# Reshaping a nanobody around a target tyrosine

A tyrosine sits in a loop of UPF0301 protein C3F15_01810, from Acidobacteriota, and the starting nanobody meets it with its framework and all three of its binding loops, the CDRs.

Target sequence (possibly one domain of the protein): MSDAATPLAGKLLIAMPGLVDPNFWHAVVLVGVHSTEEGAFGLVINRPLSVELNEILEELGETVAEAQLPQVLAGGPVEPNHGFVVFEGSGQEPDETALAVDSDIMVSGSTETLANLARGRLGGRYHLFLGYSGWYPGQLEQEIEDNSWLVAPLNTSIIFEVPVEERWTAALRSIGVEPGALVDLGSGAPS

Starting nanobody: EVQLQASGGGFVQPGGSLRLSCAASGSTLSNYDVGWFRQAPGKEREFVSAITDINSDKSYYADSVKGRFTISRDNSKNTVYLQMNSLRAEDTATYYCAPGGGYYRSRSADYWGQGTQVTVSS

Computed backbone of the complex, before any changes:
């Protein structure tokens, strides 16, 4: 059976050390969409931005009490001013643009959904991402064959609980890989 | 944010050739993935070809154009080219080039720009 039979939506991509693109150096990417016709859409989960979420909400005309608001993350280099929210949800969100990445995880570009999450109306953990990562049809598959990425299962602790600076290491360990073994290989080696 | 301009469209007979250009201003294009897409009247926009940045330098093609189209990069001119050979009537469309990843359904109309028209007819 071909290793490409299963779509990668919901998986984490872990950048191998040989991937020296500054946009993806030691990146962990949550895959939101993956198809043979449209390519892949993903959000880097370990790149914090200095902009505060309440500043973005104020620009959208929303006022939210200063509670512990989640960090804003850079999702990737494409459309760096366009926001996407990743959140825990059951698919009952009325937002037609929301996508189920997993049974419990949704992605949406809706500013109304972001505002509802920040007000606590939807009841789940969430992150706002600015920008996204995109792959053309065939590209992600080739990069995996070239050992640019390891694939890990979805892990909500890595997305919502692990500190951003520890996420690359945590993702590797979730599939039984020690980071030190990768540093010695230099580039492109199988894990 | 890089701004891209597609050009080089025109009228050509079936079996003919055209070369499209995708040029950037304000940024070094070799640092970006560049994709070509097309849209015929009444149809959805579809992927045609892409070239990744200079460090990766890989090319990807839709099945419908493999073997007929070639994408290439000329860093000295800050330009990506799409060489289209053995053109067919079904290649008639407005062609767009755009920076960054291949997932494109959520992108705004301003992202796509005006495009360049390719018309293949006898």
């Amino acid at each position: 059976m071909s290793d490409a039979a299963t779509p990668l939506a919901g998986k984490l991509l872990i950048a191998m050390p040989g991937l020296v693109d500054p946009n993806f150096w030691h990146a962990v990417v949550l895959v939101g969409v993956h198809s043979t016709e449209e390519g892949a859409f993903g959000l880097v989960i370990n790149r914090p931005l200095s902009v505060e979420l309440n500043e973005i909400l104020e620009e959208l005309g929303e006022t939210v009490a200063e509670a512990q608001l989640p960090q804003v993350l850079a999702g990737g280099p494409v459309e760096p001013n366009h926001g996407f929210v990743v959140f825990e949800g059951s698919g009952q969100e009325p937002d037609e643009t929301a996508l189920a990445v997993d049974s419990d995880i949704m992605v949406s570009g809706s500013t109304e959904t972001l505002a509802n999450l920040a007000r606590g109306r939807l009841g789940g953990r969430y992150h706002l991402f600015l920008g996204y990562s995109g792959w053309y049809p065939g590209q992600l598959e080739q990069e995996i064959e070239d050992n640019s990425w390891l694939v890990a299962p979805l892990n909500t602790s890595i997305i919502f609980e692990v500190p951003v600076e520890e996420r690359w290491t945590a993702a590797l360990r979730s599939i039984g890989v020690e980071p030190g073994a990768l540093v010695d290989l230099g580039s492109g080696a199988p894990s | 944010e890089v701004q891209l301009q597609a050009s080089g469209g025109g009228f050509v007979q079936p079996g003919g050739s055209l070369r499209l250009s995708c040029a950037a201003s304000g940024s070094t294009l070799s640092n970006y993935d560049v994709g070509w897409f097309r849209q015929a009247p009444g149809k959805e926009r579809e992927f045609v070809s892409a070239i990744t940045d200079i460090n990766s330098d890989k090319s990807y093609y839709a099945d419908s154009v493999k073997g007929r189209f070639t994408i290439s990069r000329d860093n000295s001119k800050n330009t990506v080219y799409l060489q289209m050979n053995s053109l067919r009537a079904e290649d008639t469309a407005t062609y767009y080039c755009a920076p960054g990843g291949g997932y494109y359904r959520s992108r705004s109309a301003d992202y796509w720009g005006q495009g360049t028209q390719v018309t293949v007819s006898s």

That tyrosine is the target's Tyr136. Nearby, the nanobody's CDR3 reaches across hydrophobic strand residues bordered by glutamates. Numbering is sequential along each chain and follows no antibody scheme.

All structures and binding outcomes here are computed, with no experiment behind them. Each mutant is made from the baseline, the best design so far, and compared with it. Substitutions are always in the nanobody and carry forward only where stated.

## 1. What does changing serine 108 to phenylalanine do?

Prediction: The mutant is predicted to bind worse. Ser108 in CDR3 has no stable partner, whereas the new ring rests against target Gly109. The pose shifts, and although other packing appears, nanobody Tyr103 leaves target Phe41 and nanobody Arg107 loses its hydrogen bond to target Tyr132.

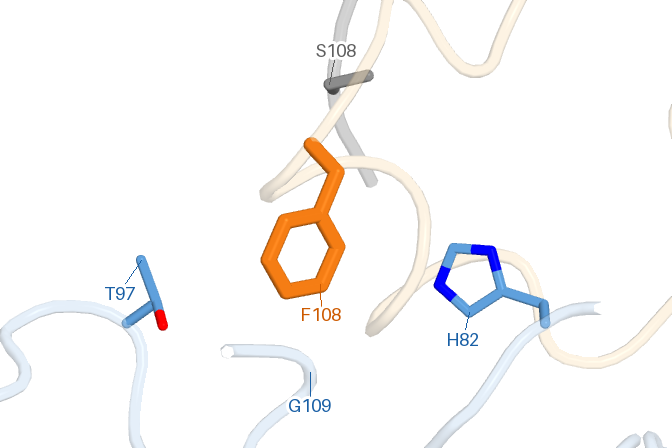
Serine 108 (gray, old binder overlaid on the new pose) to phenylalanine (orange), with target His82, Thr97 and Gly109 (blue). In every panel, a dashed line is a polar contact in that particular model; some don't hold up in repeat predictions, and the text doesn't count them.

## 2. How does aspartate 33 to tyrosine fare?

Prediction: Predicted binding is greatly reduced. Asp33 in CDR1 lies against target Tyr136, and the mutant cannot be placed reliably. There may be too little room for another ring here.

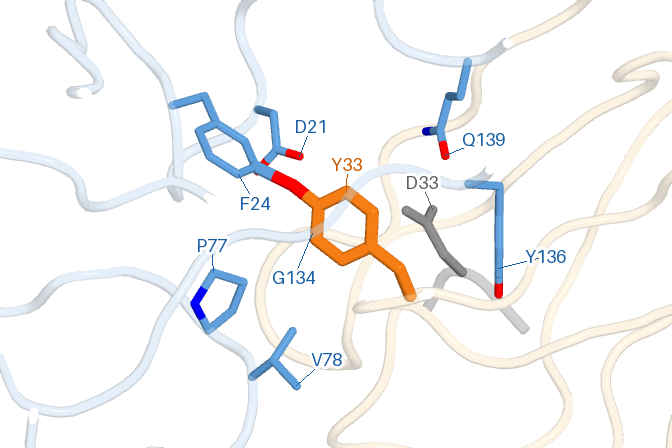
Aspartate 33 to tyrosine, with target Phe24, Val78 and Tyr136.

## 3. What about glycine 101 to tyrosine with tyrosine 104 to leucine?

Prediction: The pair is predicted to be damaging. In CDR3, Gly101 grazes target Val78, Gly134 and Tyr136, while Tyr104 makes no lasting contact. The mutant has no convincing binding position, and neither substitution can be blamed separately.

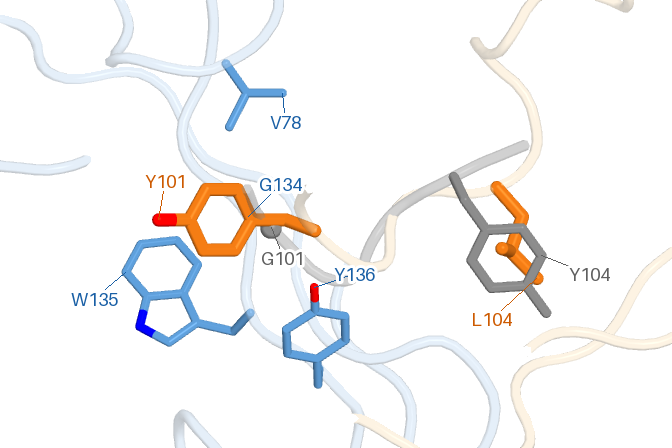
Glycine 101 to tyrosine and tyrosine 104 to leucine, with target Val78, Gly134, Trp135 and Tyr136.

## 4. What follows from glycine 100 to arginine?

Prediction: This mutant is predicted to bind far worse. Gly100 in CDR3 hydrogen-bonds through its backbone to target Tyr136. Arginine leaves the docking uncertain, perhaps because a long side chain prevents that close approach.

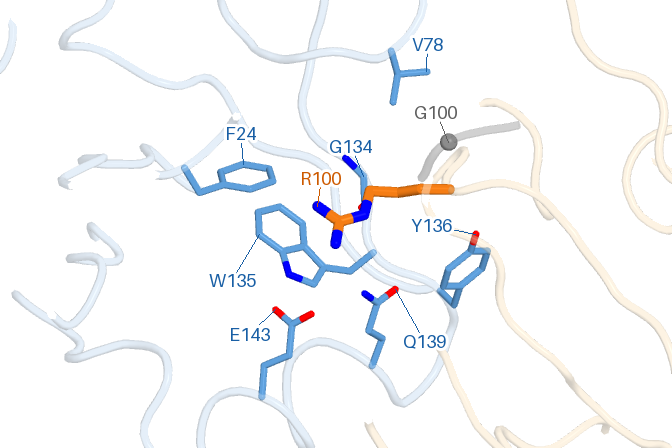
Glycine 100 to arginine, with target Trp135, Tyr136 and Gln139.

## 5. How does tyrosine 103 to asparagine affect binding?

Prediction: Predicted binding is sharply reduced. Tyr103 in CDR3 covers target Val33, Ala40 and Phe41 and makes a backbone hydrogen bond to target Tyr132. No dependable pose emerges with asparagine, which is probably too small and polar for this patch.

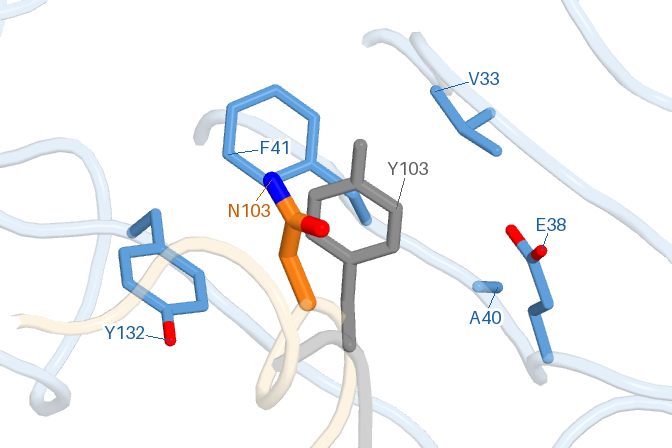
Tyrosine 103 to asparagine, with target Val33, Ala40, Phe41 and Tyr132.

## 6. What about aspartate 33 to tryptophan with glycine 102 to phenylalanine?

Prediction: Together they are predicted to be highly damaging. Asp33 contacts target Tyr136, and Gly102 in CDR3 skims target Glu38, Gly134, Trp135 and Tyr136. With both rings added, the nanobody has no clear placement. Crowding is plausible, from either substitution or both.

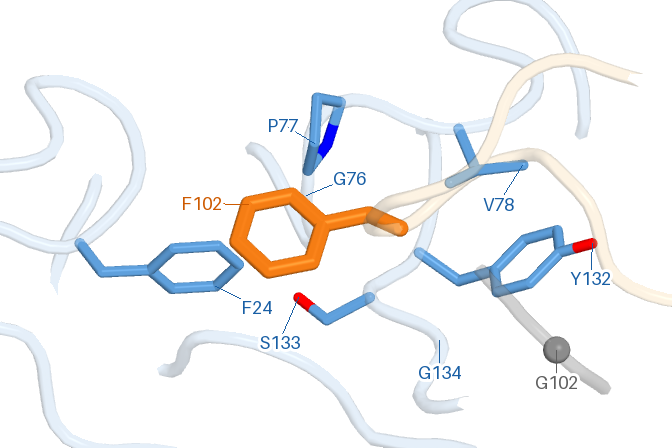
Glycine 102 to phenylalanine, overlaid on the earlier pose, with target Val78, Tyr132 and Gly134.

## 7. What about isoleucine 54 to glycine with glycine 101 to proline?

Prediction: This mutant is predicted to bind better, and it becomes the baseline. Position 54 in CDR2 has no consistent contact before or after. Where Gly101 only brushes the surface, proline settles against target Gly134, Trp135 and Tyr136. Its compact ring may fill space and stiffen CDR3, though the gain cannot be assigned to either substitution alone.

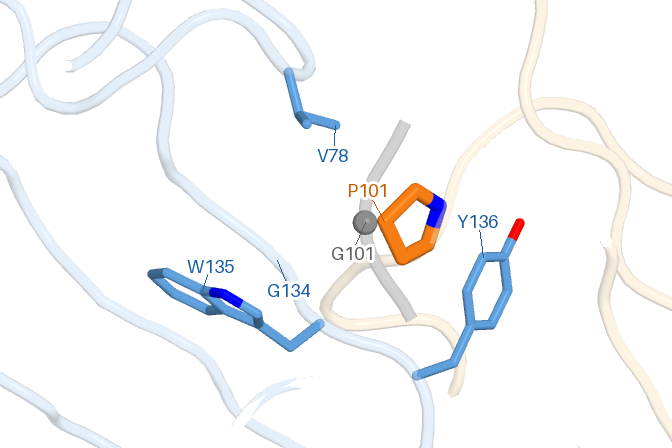
Glycine 101 to proline, with target Val78, Gly134, Trp135 and Tyr136.

## 8. What does tyrosine 104 to aspartate do?

Prediction: Predicted binding is reduced. In this baseline, Tyr104 leans on target Glu38 and hydrogen-bonds to the backbone of target Glu37. Aspartate gives up these contacts and puts a negative charge near target Glu79, which probably repels it.

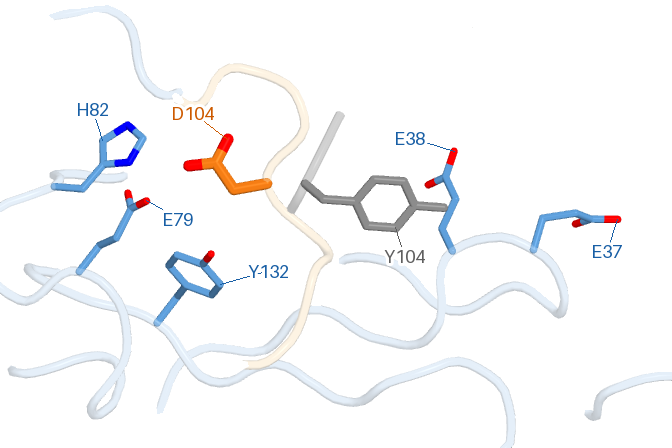
Tyrosine 104 to aspartate, with target Glu37, Glu38 and Glu79.

## 9. How does proline 101 to tryptophan fare?

Prediction: The nanobody is predicted to bind much worse. Proline's fit against target Gly134, Trp135 and Tyr136 gives way to an uncertain pose, suggesting that tryptophan is too large for the space.

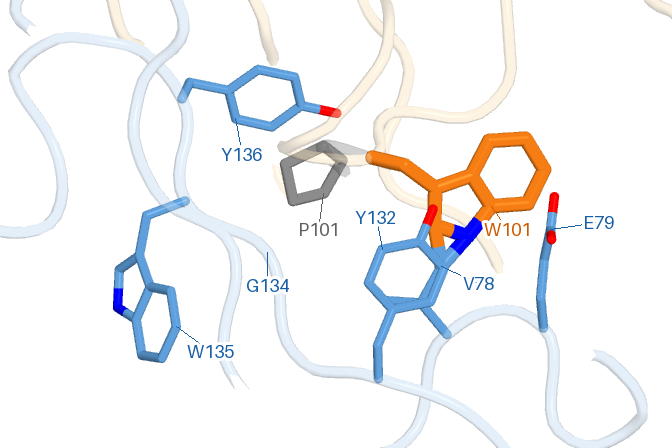
Proline 101 to tryptophan, with target Val78, Gly134, Trp135 and Tyr136.

## 10. What comes of lysine 58 to arginine?

Prediction: The substitution is predicted to be damaging. Either side chain at this CDR2 position forms a salt bridge with target Asp146. Elsewhere, nanobody Phe37 gains contact with target Tyr136, while nanobody Arg107 loses its hydrogen bond to target Tyr132. The local contacts do not explain the decline.

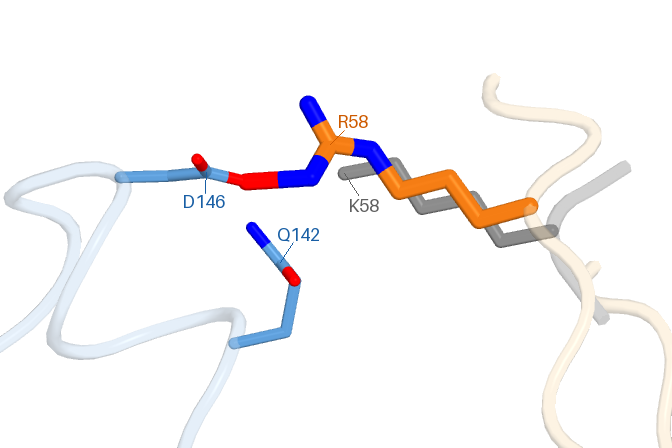
Lysine 58 to arginine, with target Gln142 and Asp146.

## 11. What happens with proline 101 to isoleucine?

Prediction: Predicted binding is greatly reduced. Proline nestles beside target Tyr136, but isoleucine yields no trustworthy arrangement. Hydrophobic character seems insufficient here, and compactness or backbone shape may matter more.

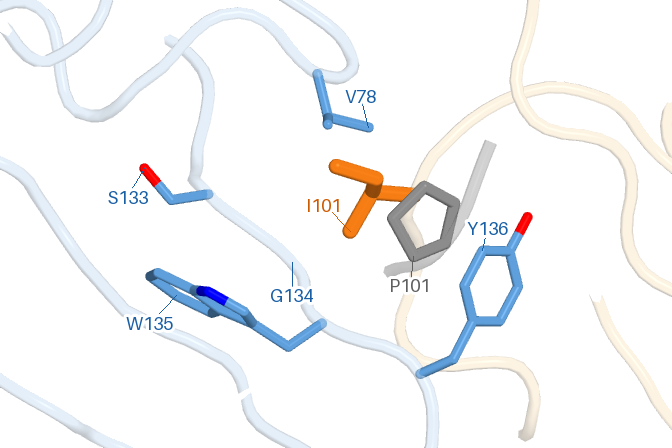
Proline 101 to isoleucine, overlaid on the earlier pose, with target Val78, Gly134 and Tyr136.

## 12. How does alanine 50 to tyrosine affect binding?

Prediction: It is predicted to be severely damaging. Ala50 in CDR2 sits against target Tyr136, and the mutant finds no reliable fit. Where a methyl group already reaches the target, a ring probably collides with it.

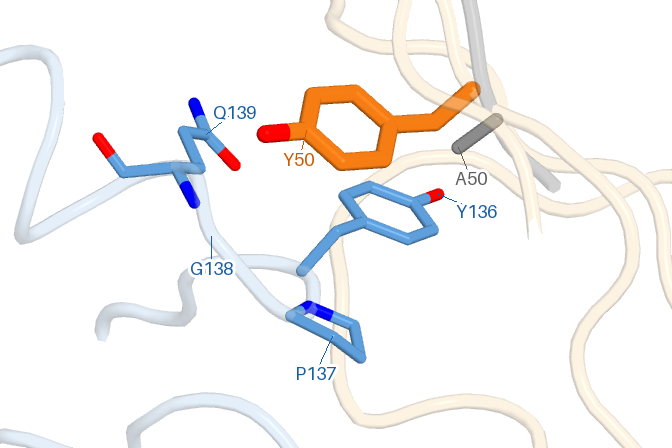
Alanine 50 to tyrosine, with target Tyr136, Pro137, Gly138 and Gln139.

## 13. What does valine 34 to isoleucine do?

Prediction: Predicted binding is essentially unchanged, and the baseline keeps valine. Both residues at this CDR1 position make only glancing contact with target Tyr136. Nanobody Phe37 and Tyr104 gain packing, while nanobody Arg105 and Arg107 lose salt bridges to target Glu38 and Glu79. These effects may cancel.

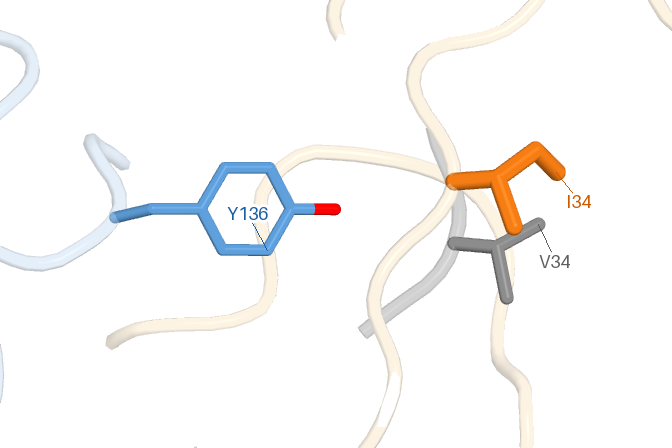
Valine 34 to isoleucine, with target Tyr136.

## 14. How does serine 106 to leucine fare?

Prediction: Predicted binding is improved, and leucine joins the baseline. Ser106 in CDR3 has no regular partner, but leucine reaches target Phe41, Phe84 and Tyr132. Nanobody Tyr103 also gains contact with target Ala40. Covering these aromatic rings with a nonpolar side chain is the likely benefit.

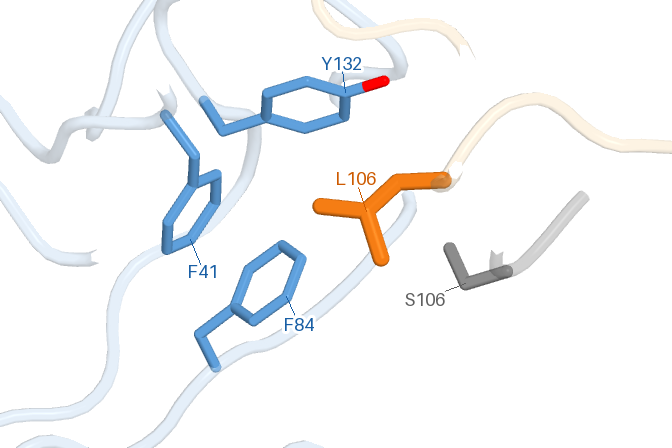
Serine 106 to leucine, with target Phe41, Phe84 and Tyr132.

## 15. What follows from tyrosine 103 to leucine?

Prediction: The mutant is predicted to bind worse. Tyr103 now spans target Val33, Glu38, Gly39, Ala40 and Phe41, hydrogen-bonding to Glu38 and, through the backbone, to target Tyr132. Leucine retains only the Phe41 contact. Taken with the asparagine mutant, this suggests a need for tyrosine's broad ring and perhaps its hydroxyl.

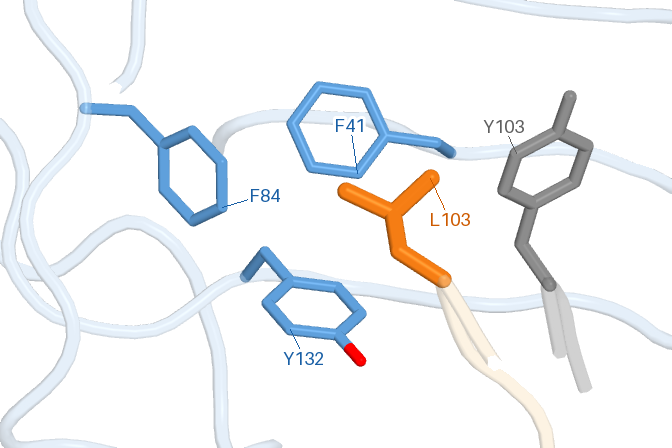
Tyrosine 103 to leucine, old binder overlaid on the new pose, with target Phe41, Phe84 and Tyr132.

## 16. What does tyrosine 104 to aspartate do alongside Leu106?

Prediction: Here it is predicted to be highly damaging. Tyr104 rests on target Glu38, whereas aspartate finds no lasting partner. Nanobody Tyr103 loses its hydrogen bond to Glu38, Arg105 its packing there, and Leu106 its contact with target Phe84. Both aspartate mutants suggest that tyrosine helps seat CDR3 on this acidic surface.

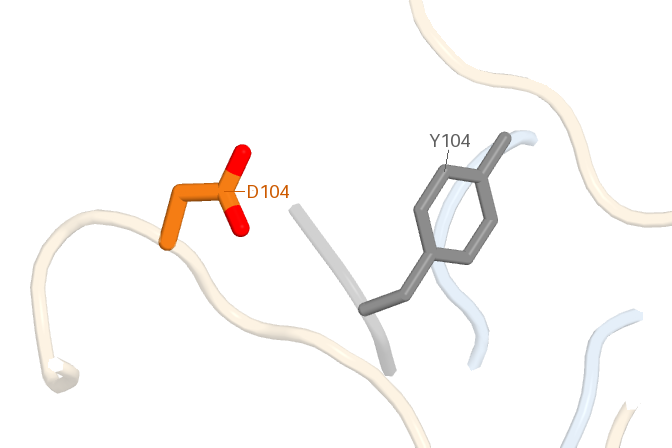
Tyrosine 104 to aspartate, old binder overlaid on the new pose, with no target residue near enough to draw.

## 17. What happens with glycine 35 to histidine?

Prediction: The nanobody is predicted to bind far worse. Gly35 in CDR1 scarcely meets target Tyr136. Histidine presses against it, and the pose moves. Nanobody Lys58 loses its salt bridge to target Asp146, while nanobody Tyr60 and Tyr103 part from target Gly138 and Ala40, respectively. The extra bulk may lever the nanobody out of position.

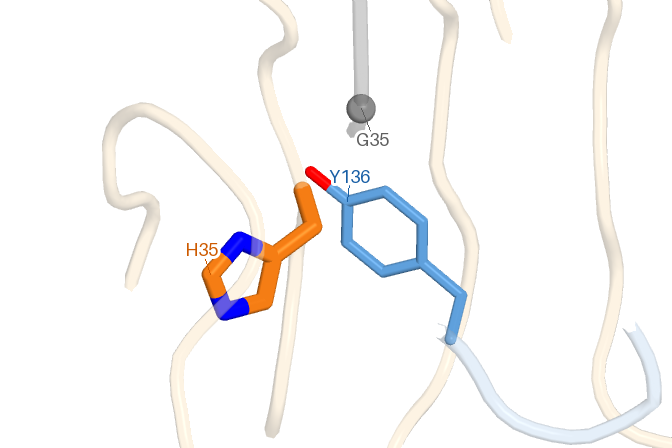
Glycine 35 to histidine, with target Tyr136.

## 18. How does lysine 58 to arginine fare alongside Leu106?

Prediction: It is predicted to be tolerated, with no clear gain, so lysine stays. Arginine preserves the salt bridge to target Asp146 and adds contact with target Gln142. Compared with mutant 10, this suggests that a substitution's effect can depend on its background.

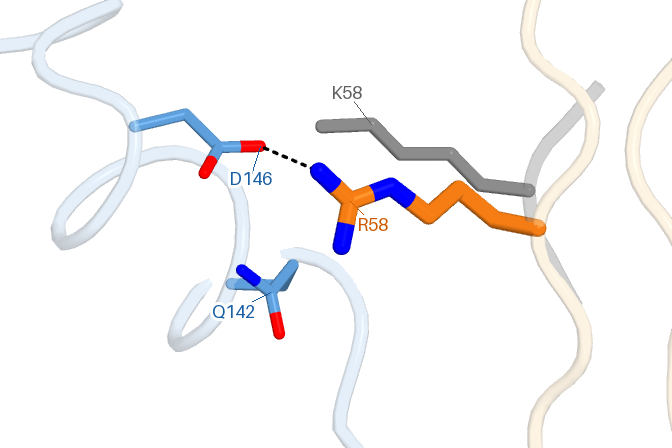
Lysine 58 to arginine, with target Gln142 and Asp146.

## What this target wants from a binder

The best design is mutant 14, carrying isoleucine 54 to glycine, glycine 101 to proline and serine 106 to leucine. It is predicted to bind far better than the starting nanobody, though confidence in its modelled interface is moderate.

Final nanobody: EVQLQASGGGFVQPGGSLRLSCAASGSTLSNYDVGWFRQAPGKEREFVSAITDGNSDKSYYADSVKGRFTISRDNSKNTVYLQMNSLRAEDTATYYCAPGPGYYRLRSADYWGQGTQVTVSS

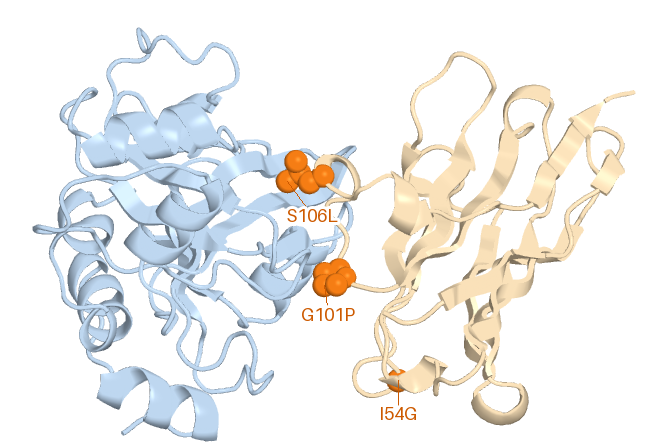
The whole final complex, with the target pale blue, the nanobody pale orange and side chains that differ from the start as orange spheres.

Around target Tyr136, the predictions favor a close-fitting socket built from nanobody Asp33, Phe47, Ala50 and the Gly100 backbone. They favor small residues at 35, 50 and 100, and proline over isoleucine or tryptophan at 101. That proline packs against target Val78 in the final model, and its predicted benefit is seen only together with Gly54.

On the target's hydrophobic patch, they favor tyrosine at nanobody position 103 and a nonpolar leucine at 106. Along the acidic edges, the preferred design keeps Tyr104 and positively charged Arg105 against target Glu38, and Lys58 paired with target Asp146. Framework Tyr60 adds packing on target Gly138 and Gln139.

The predictions argue against adding bulk around target Tyr136, shrinking nanobody Tyr103 or placing aspartate at 104. They favor new packing that preserves the pose, as at 106, over rings that displace it, as at 35 and 108.